# Changes to a nanobody against a bacterial phage-related protein

The binder, a nanobody, covered a largely loop-and-strand surface of a bacterial phage-related protein. This surface brought together segments from near both ends of the target chain and mixed hydrophobic side chains with acidic ones. All structures and outcomes described here are computed predictions that have not been verified by measurement.

Target sequence: MKREVWHMIILSIQEYDGLSEFELFLNKVSGKLAASICKKFHAYTELNDIYSCNSLKILKPKIWGYKGTIYKLRVDCGKESARVLFVKMANDNIVLLHGFVKKTRKTPSKDAKIAMANLERLKNNVEVTELPLTKYSF

Starting binder sequence: EVQLVESGGGLVQPGRSLTLSCAASGFTGRLPPSGWYRQAPGKQRELVAAISLGGTNYADSVKGRFTISRDNAKNSIYLQMNSLRPEDTALYYCAALKNAFGDNYWGQGTQVTVSS

Structure prediction before any mutation:
């Protein structure tokens, strides 16, 4: 029996001093919203099923002009709503590309461009770091 | 440049203990998901223990006897091996997640031999 150690891990792109861009985003939103986001990804690591979430959509490649599949997860918490843009790797790891607080129904061009740029960095083996999901607990 | 350097291996009698250490360098920020693998002669490399921010995981053959830990301030990963058995004899490798694709950095290995 073979075991895969590095599967169903929630990763983000490493920035300076060990913090990721996504951690900086989590530090800027309300504590309840950050906890709700991390709870969604924690559930994935336990259940291996983020695709059953009704809040999951795809940033359409044809509209945005990129190759691949960027998922967009909606996370609601009271009056606040965030979108989390991420990719799923072949080993079932998730790499969080970008997060933003939603103000309109459409994905803003700025946020889509950030996620697509981060996807290209990931394809070029940018350093990743594990997201500390429990740091943002209830 | 990332490097992983194991130490602490040796020859011990059954029932004794050893602590393996892995000194990691070249990482920015916190250590990535890390682990210990072993390879006995004629066998495939197998996972022994893993540690990440989500917790620890162990091979069934070592549960209750081995404990993985890490010290981010020292950039070190440890394997405490208690109640050693002859079947624990192997070359032990430190590993750390290299990229999102699941590739690892590997150390050179440290030999553990359990023999009476």

Residues are numbered sequentially along each chain. Each variant was made from, and compared with, the reference: the best design so far, initially the starting binder.

Variant 1. N57W replaced a CDR2 asparagine that had no stable contact with the target. The variant was predicted to associate about as readily as the reference, which was retained. The tryptophan found no lasting partner either, probably explaining why its bulk mattered little.

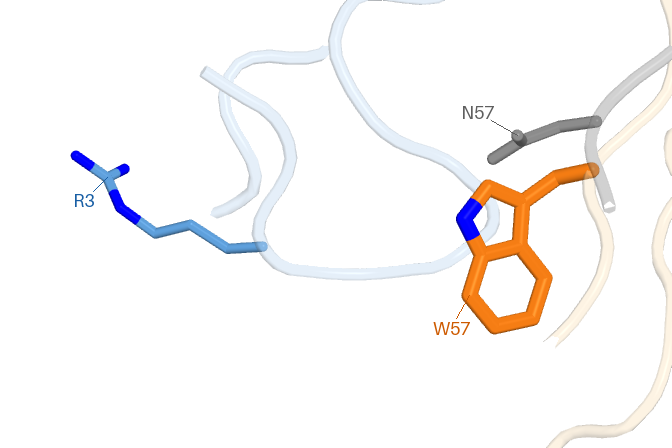
N57W near target R3, with the old side chain gray, the new one orange and the target blue. Throughout, dashed lines are the polar contacts of just the one model drawn; the text follows the consensus of the predictions, so the two can differ.

Variant 2. N104L replaced a CDR3 asparagine that hydrogen-bonded to target W6. It outperformed the reference in predicted binding and was carried forward. The leucine made no stable contact, but binder T28 now packed against target Q14, and the backbones of binder T28 and G29 bonded to target E127. The benefit may therefore have been indirect, through better seating of CDR1.

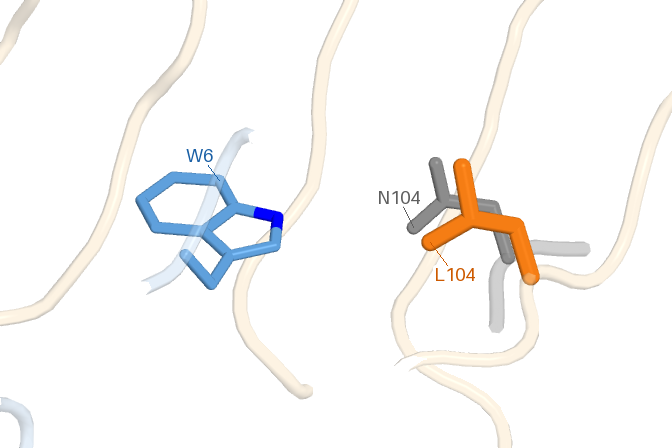
N104L beside target W6.

Variant 3. G29R and L53I altered a CDR1 glycine whose backbone bonded to target E127, and a CDR2 leucine that lay against target E130 and P132. Together they produced a loss in modelled binding. I53 kept the leucine's contacts, while R29 reached target Q14, G18 and L19 and formed a salt bridge with E23. Its proximity to the positive target K135, or the lost backbone bond, may have outweighed these additions.

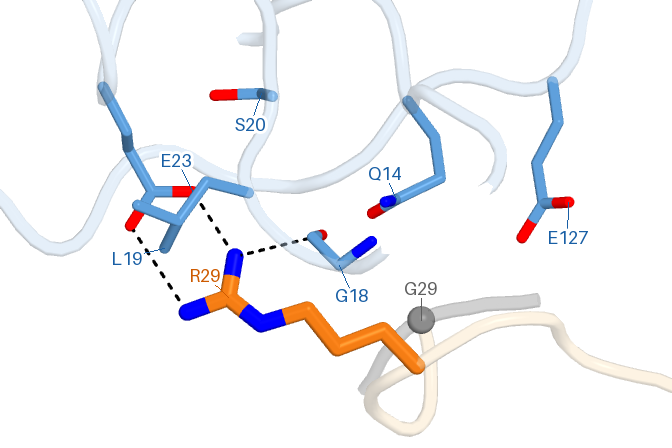
G29R with target Q14, G18, L19 and E23.

Variant 4. S52Y in CDR2 and G102Y in CDR3 enlarged residues that only grazed target E130 and N91, respectively. Binding was predicted to be far looser. Y52 packed against target H7 and E130, and Y102 against target R3 and N93, hydrogen-bonding to the latter. The CDR1 backbone bonds to target E127 disappeared, suggesting that the rings were accommodated at that loop's expense.

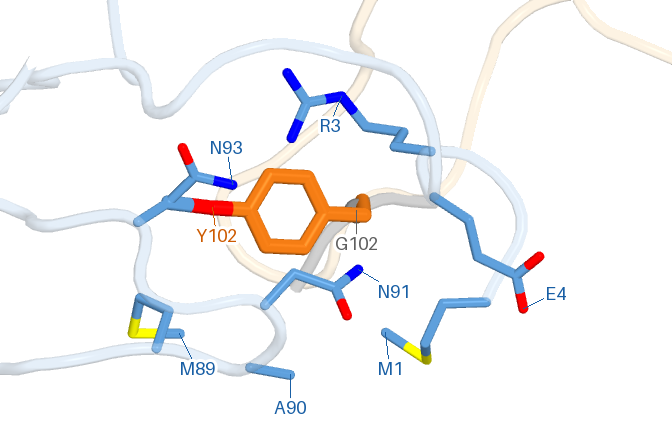
G102Y with target R3, N91 and N93.

Variant 5. T28R, G29T, R30T and P33V remodelled CDR1. Binder T28 and G29 had bonded to target E127, R30 to target E23, T129 and E130, and P33 had rested on target W6 and E130. The set lowered predicted binding. R28 formed salt bridges with target D17 and E127, T29 met target Q14, and V33 added target I9. T30 had no steady partner, so losing the arginine's salt bridge and hydrogen bonds was a plausible cause, though not an isolated one.

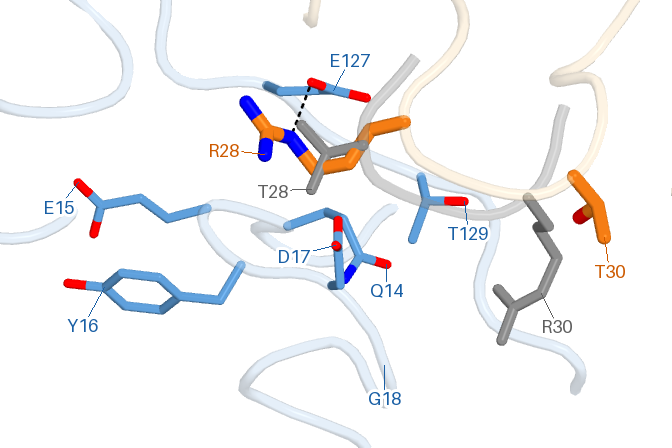
T28R and R30T with target Y16, D17, E127 and T129.

Variant 6. L97N replaced a CDR3 leucine packed against target W6 and L11. The computed outcome was a large loss. The asparagine merely brushed target R3 and V128, and CDR1 lost contacts as well. A polar amide was probably a poor cover for this hydrophobic patch.

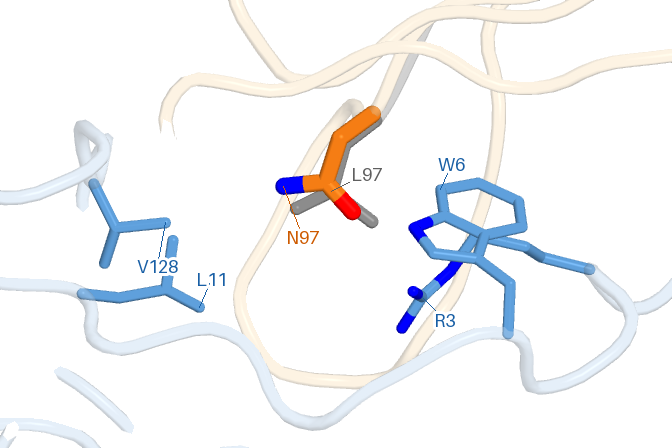
L97N with target R3, W6, L11 and V128.

Variant 7. R30H, A50W, L53M and A100L spanned all three CDRs. The arginine had paired with target E23, the leucine had covered target E130 and P132, and the alanines had touched target V5 and M89, respectively. The variant was predicted to associate far less readily. It could not be placed reliably on the target, so no contacts were available to explain the result.

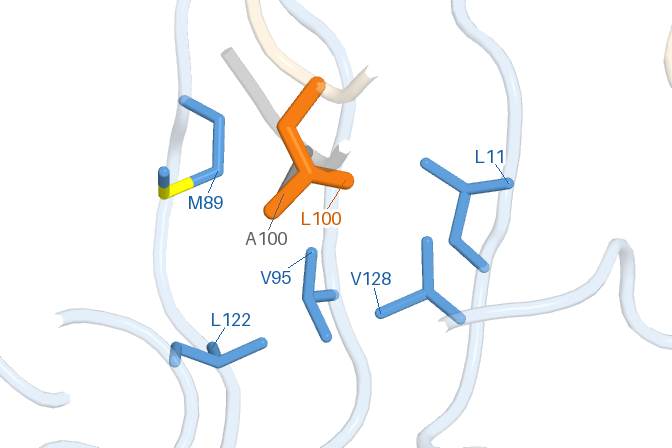
A100L with target L11, M89, V95 and L122.

Variant 8. D103N and L104N changed adjacent CDR3 residues, neither in stable contact with the target. The pair fell far short of the reference in predicted binding. N103 remained unengaged and N104 grazed target V5, while the CDR1 contacts gained in variant 2 vanished. This was consistent with an indirect role for binder L104, although removing the neighbouring charge may also have contributed.

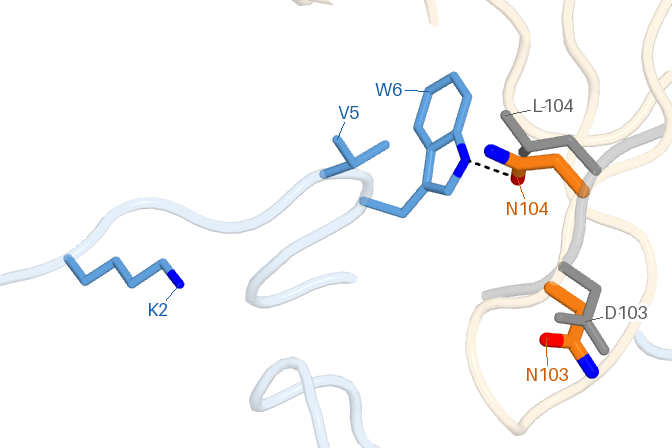
D103N and L104N with target K2, V5 and W6.

Variant 9. R30W and S52N replaced the arginine bonded to target E23, T129 and E130, and the serine at the edge of target E130. They reduced modelled binding. W30 packed against target G18 and bonded to its backbone, and N52 rested on target E130. Neither apparently compensated for the lost charge pairing and hydrogen bonds.

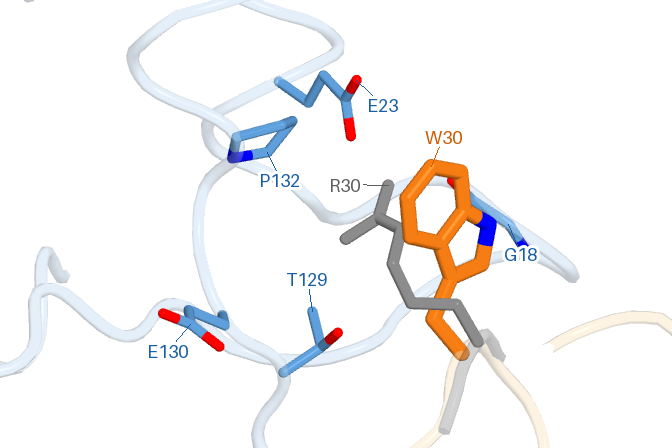
R30W with target G18, E23, T129 and E130.

Variant 10. F27R and G29H changed CDR1 residues that met target E127, the first lightly and the second through a backbone hydrogen bond. Binding was predicted to be tighter, and this variant became the reference. R27 bonded to the backbone of target E15 and lay against D17, while H29 covered target G18 and L19. The binder shifted, giving up T28's bonds to target E127 and gaining backbone bonds from T28, I51 and K98 to target D17, W6 and V128, respectively. Either the new seating or a better match to the acidic target loop could have explained the gain.

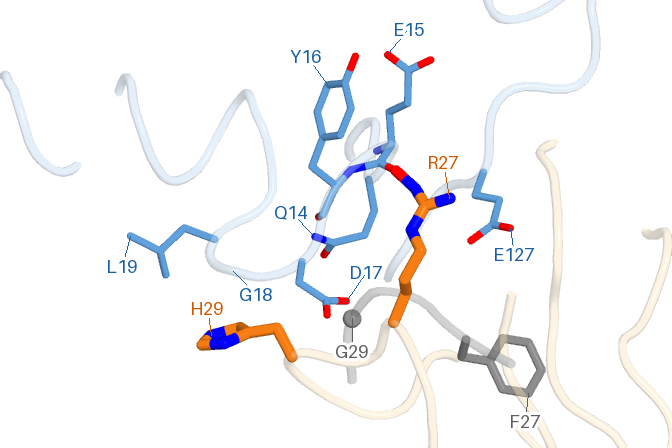
F27R and G29H with target E15, D17, G18 and L19.

Variant 11. T28K, R30K, S34M and L53R replaced residues whose target partners included D17, E23, W6 (marginally) and E130, respectively. The set sharply lowered predicted binding. K28 lay against target E127, K30 kept the salt bridge, M34 remained peripheral, and R53 added a hydrogen bond to target E130. However, the binder moved and lost its backbone bonds to target W6 and V128, which may have mattered more.

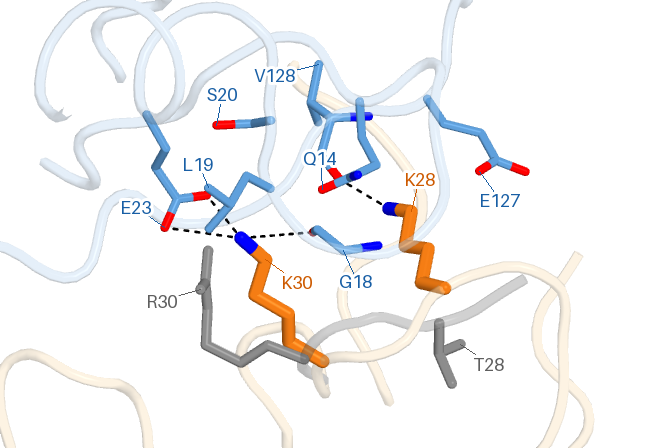
T28K and R30K with target G18, E23 and E127.

Variant 12. L31I, S34R, L53F and G54R were combined. Binder L53 had packed against target E130 and P132, whereas binder L31, S34 and G54 had only skimmed target T129, W6 and E130, respectively. The computed outcome was a gain, and all four changes were kept. I31 and R34 stayed peripheral, but F53 extended its packing to target L131, and R54 lay along target M8, I9 and T45, bonding to the T45 backbone. The enlarged CDR2 surface was the likeliest explanation, although no change was tested alone.

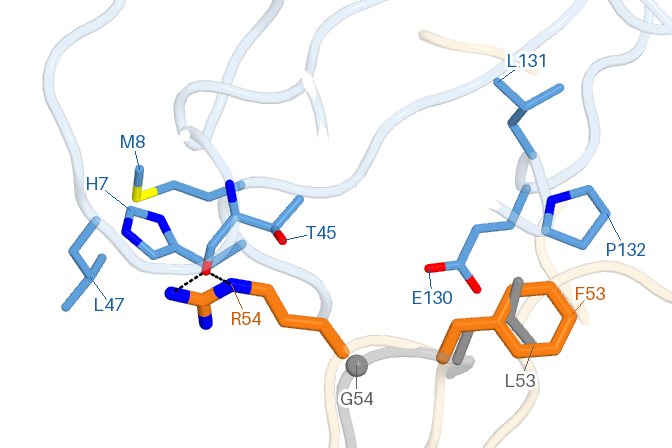
L53F and G54R with target M8, T45, E130, L131 and P132.

Variant 13. R27F, R34S, R54Y and L97E came next. Binder R27 now bonded to target Q14 and E127, R34 grazed target W6, R54 lay along target M8, I9 and T45, and L97 covered target W6 and L11. The variant was expected to associate much less readily. F27 and S34 had no stable contacts, Y54 packed around target I9 and T45, and E97 paired with target R3 as the binder shifted. As in variant 6, uncovering the hydrophobic patch was a likely cost, perhaps compounded by losing the salt bridge to target E127.

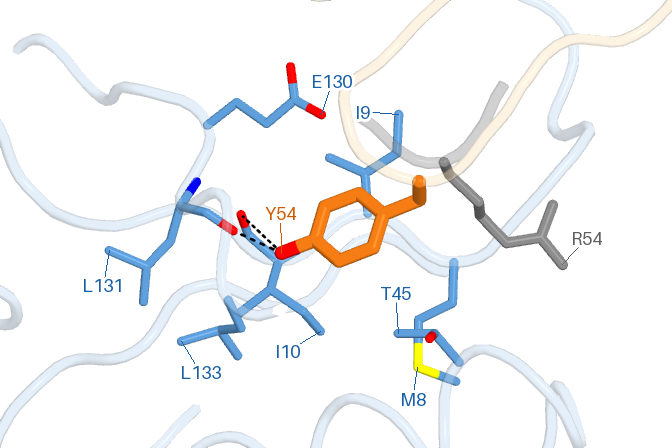
R54Y with target I9, I10, T45 and E130.

Variant 14. R27F, P33A, R54S and A100V replaced the arginines bonded to target E127 and T45, the proline on target W6, I9 and E130, and the alanine on target M89. The variant greatly underperformed the reference in predicted binding. No dependable binding geometry emerged, leaving the cause unresolved.

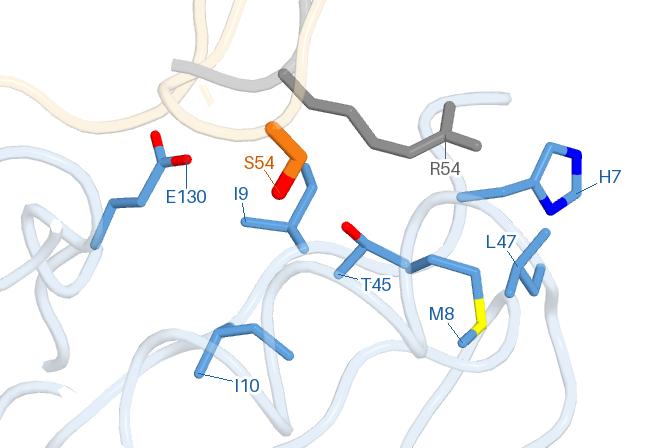
R54S with target M8, I9 and T45.

Variant 15. H29A, I31L, K98N and F101Y altered CDR1 and CDR3. Binder H29 had covered target G18 and L19, I31 had brushed target T129, K98 had met target E127 and V128, and F101 had packed against target M89, L122 and K123. The changes produced a large loss in modelled binding. The binder's position was too uncertain for contacts to account for it.

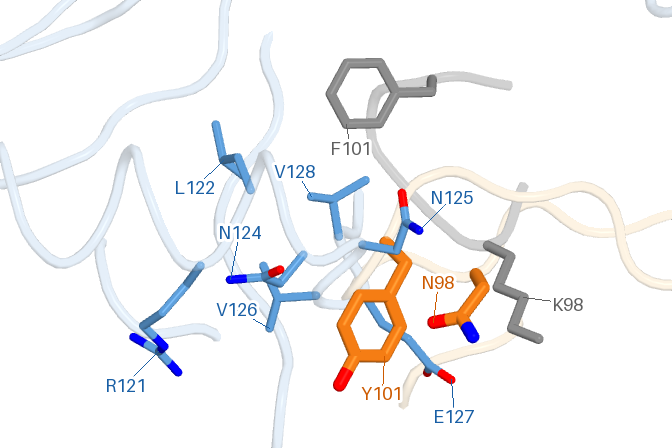
K98N and F101Y, overlaid on the reference's pose, with target L122, E127 and V128.

The best design overall was variant 12, which carried F27R, G29H, L31I, S34R, L53F, G54R and N104L. It was predicted to bind far better than the starting binder, and its interface was modelled with confidence.

Final binder sequence: EVQLVESGGGLVQPGRSLTLSCAASGRTHRIPPRGWYRQAPGKQRELVAAISFRGTNYADSVKGRFTISRDNAKNSIYLQMNSLRPEDTALYYCAALKNAFGDLYWGQGTQVTVSS

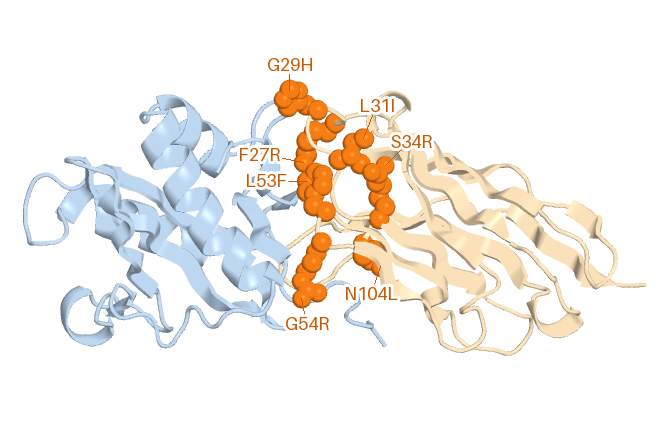
The final complex, with the target pale blue, the binder pale orange and the side chains that differ from the start as orange spheres.

Overall, the predictions favored hydrophobic cover for target W6 and L11, with binder L97 the position most clearly supported by a single change. Leucine was also preferred to asparagine at binder position 104, which packed against target W6 in the final complex. Binder P33, A100 and F101 supplied further nonpolar contact, though none was tested alone.

Around this centre, the favored design placed arginines at binder positions 27 and 30 against target E127 and E23, histidine at 29 over target G18 and L19, an aromatic ring at 53 against target E130 to P132, and arginine at 54 reaching target T45. It also kept backbone bonds from binder I51 and K98 to target W6 and V128. The predictions disfavored polar or acidic residues at binder position 97, combinations that replaced R30, and paired tyrosines at 52 and 102. Added side-chain contacts often failed to improve predicted binding when established ones were lost.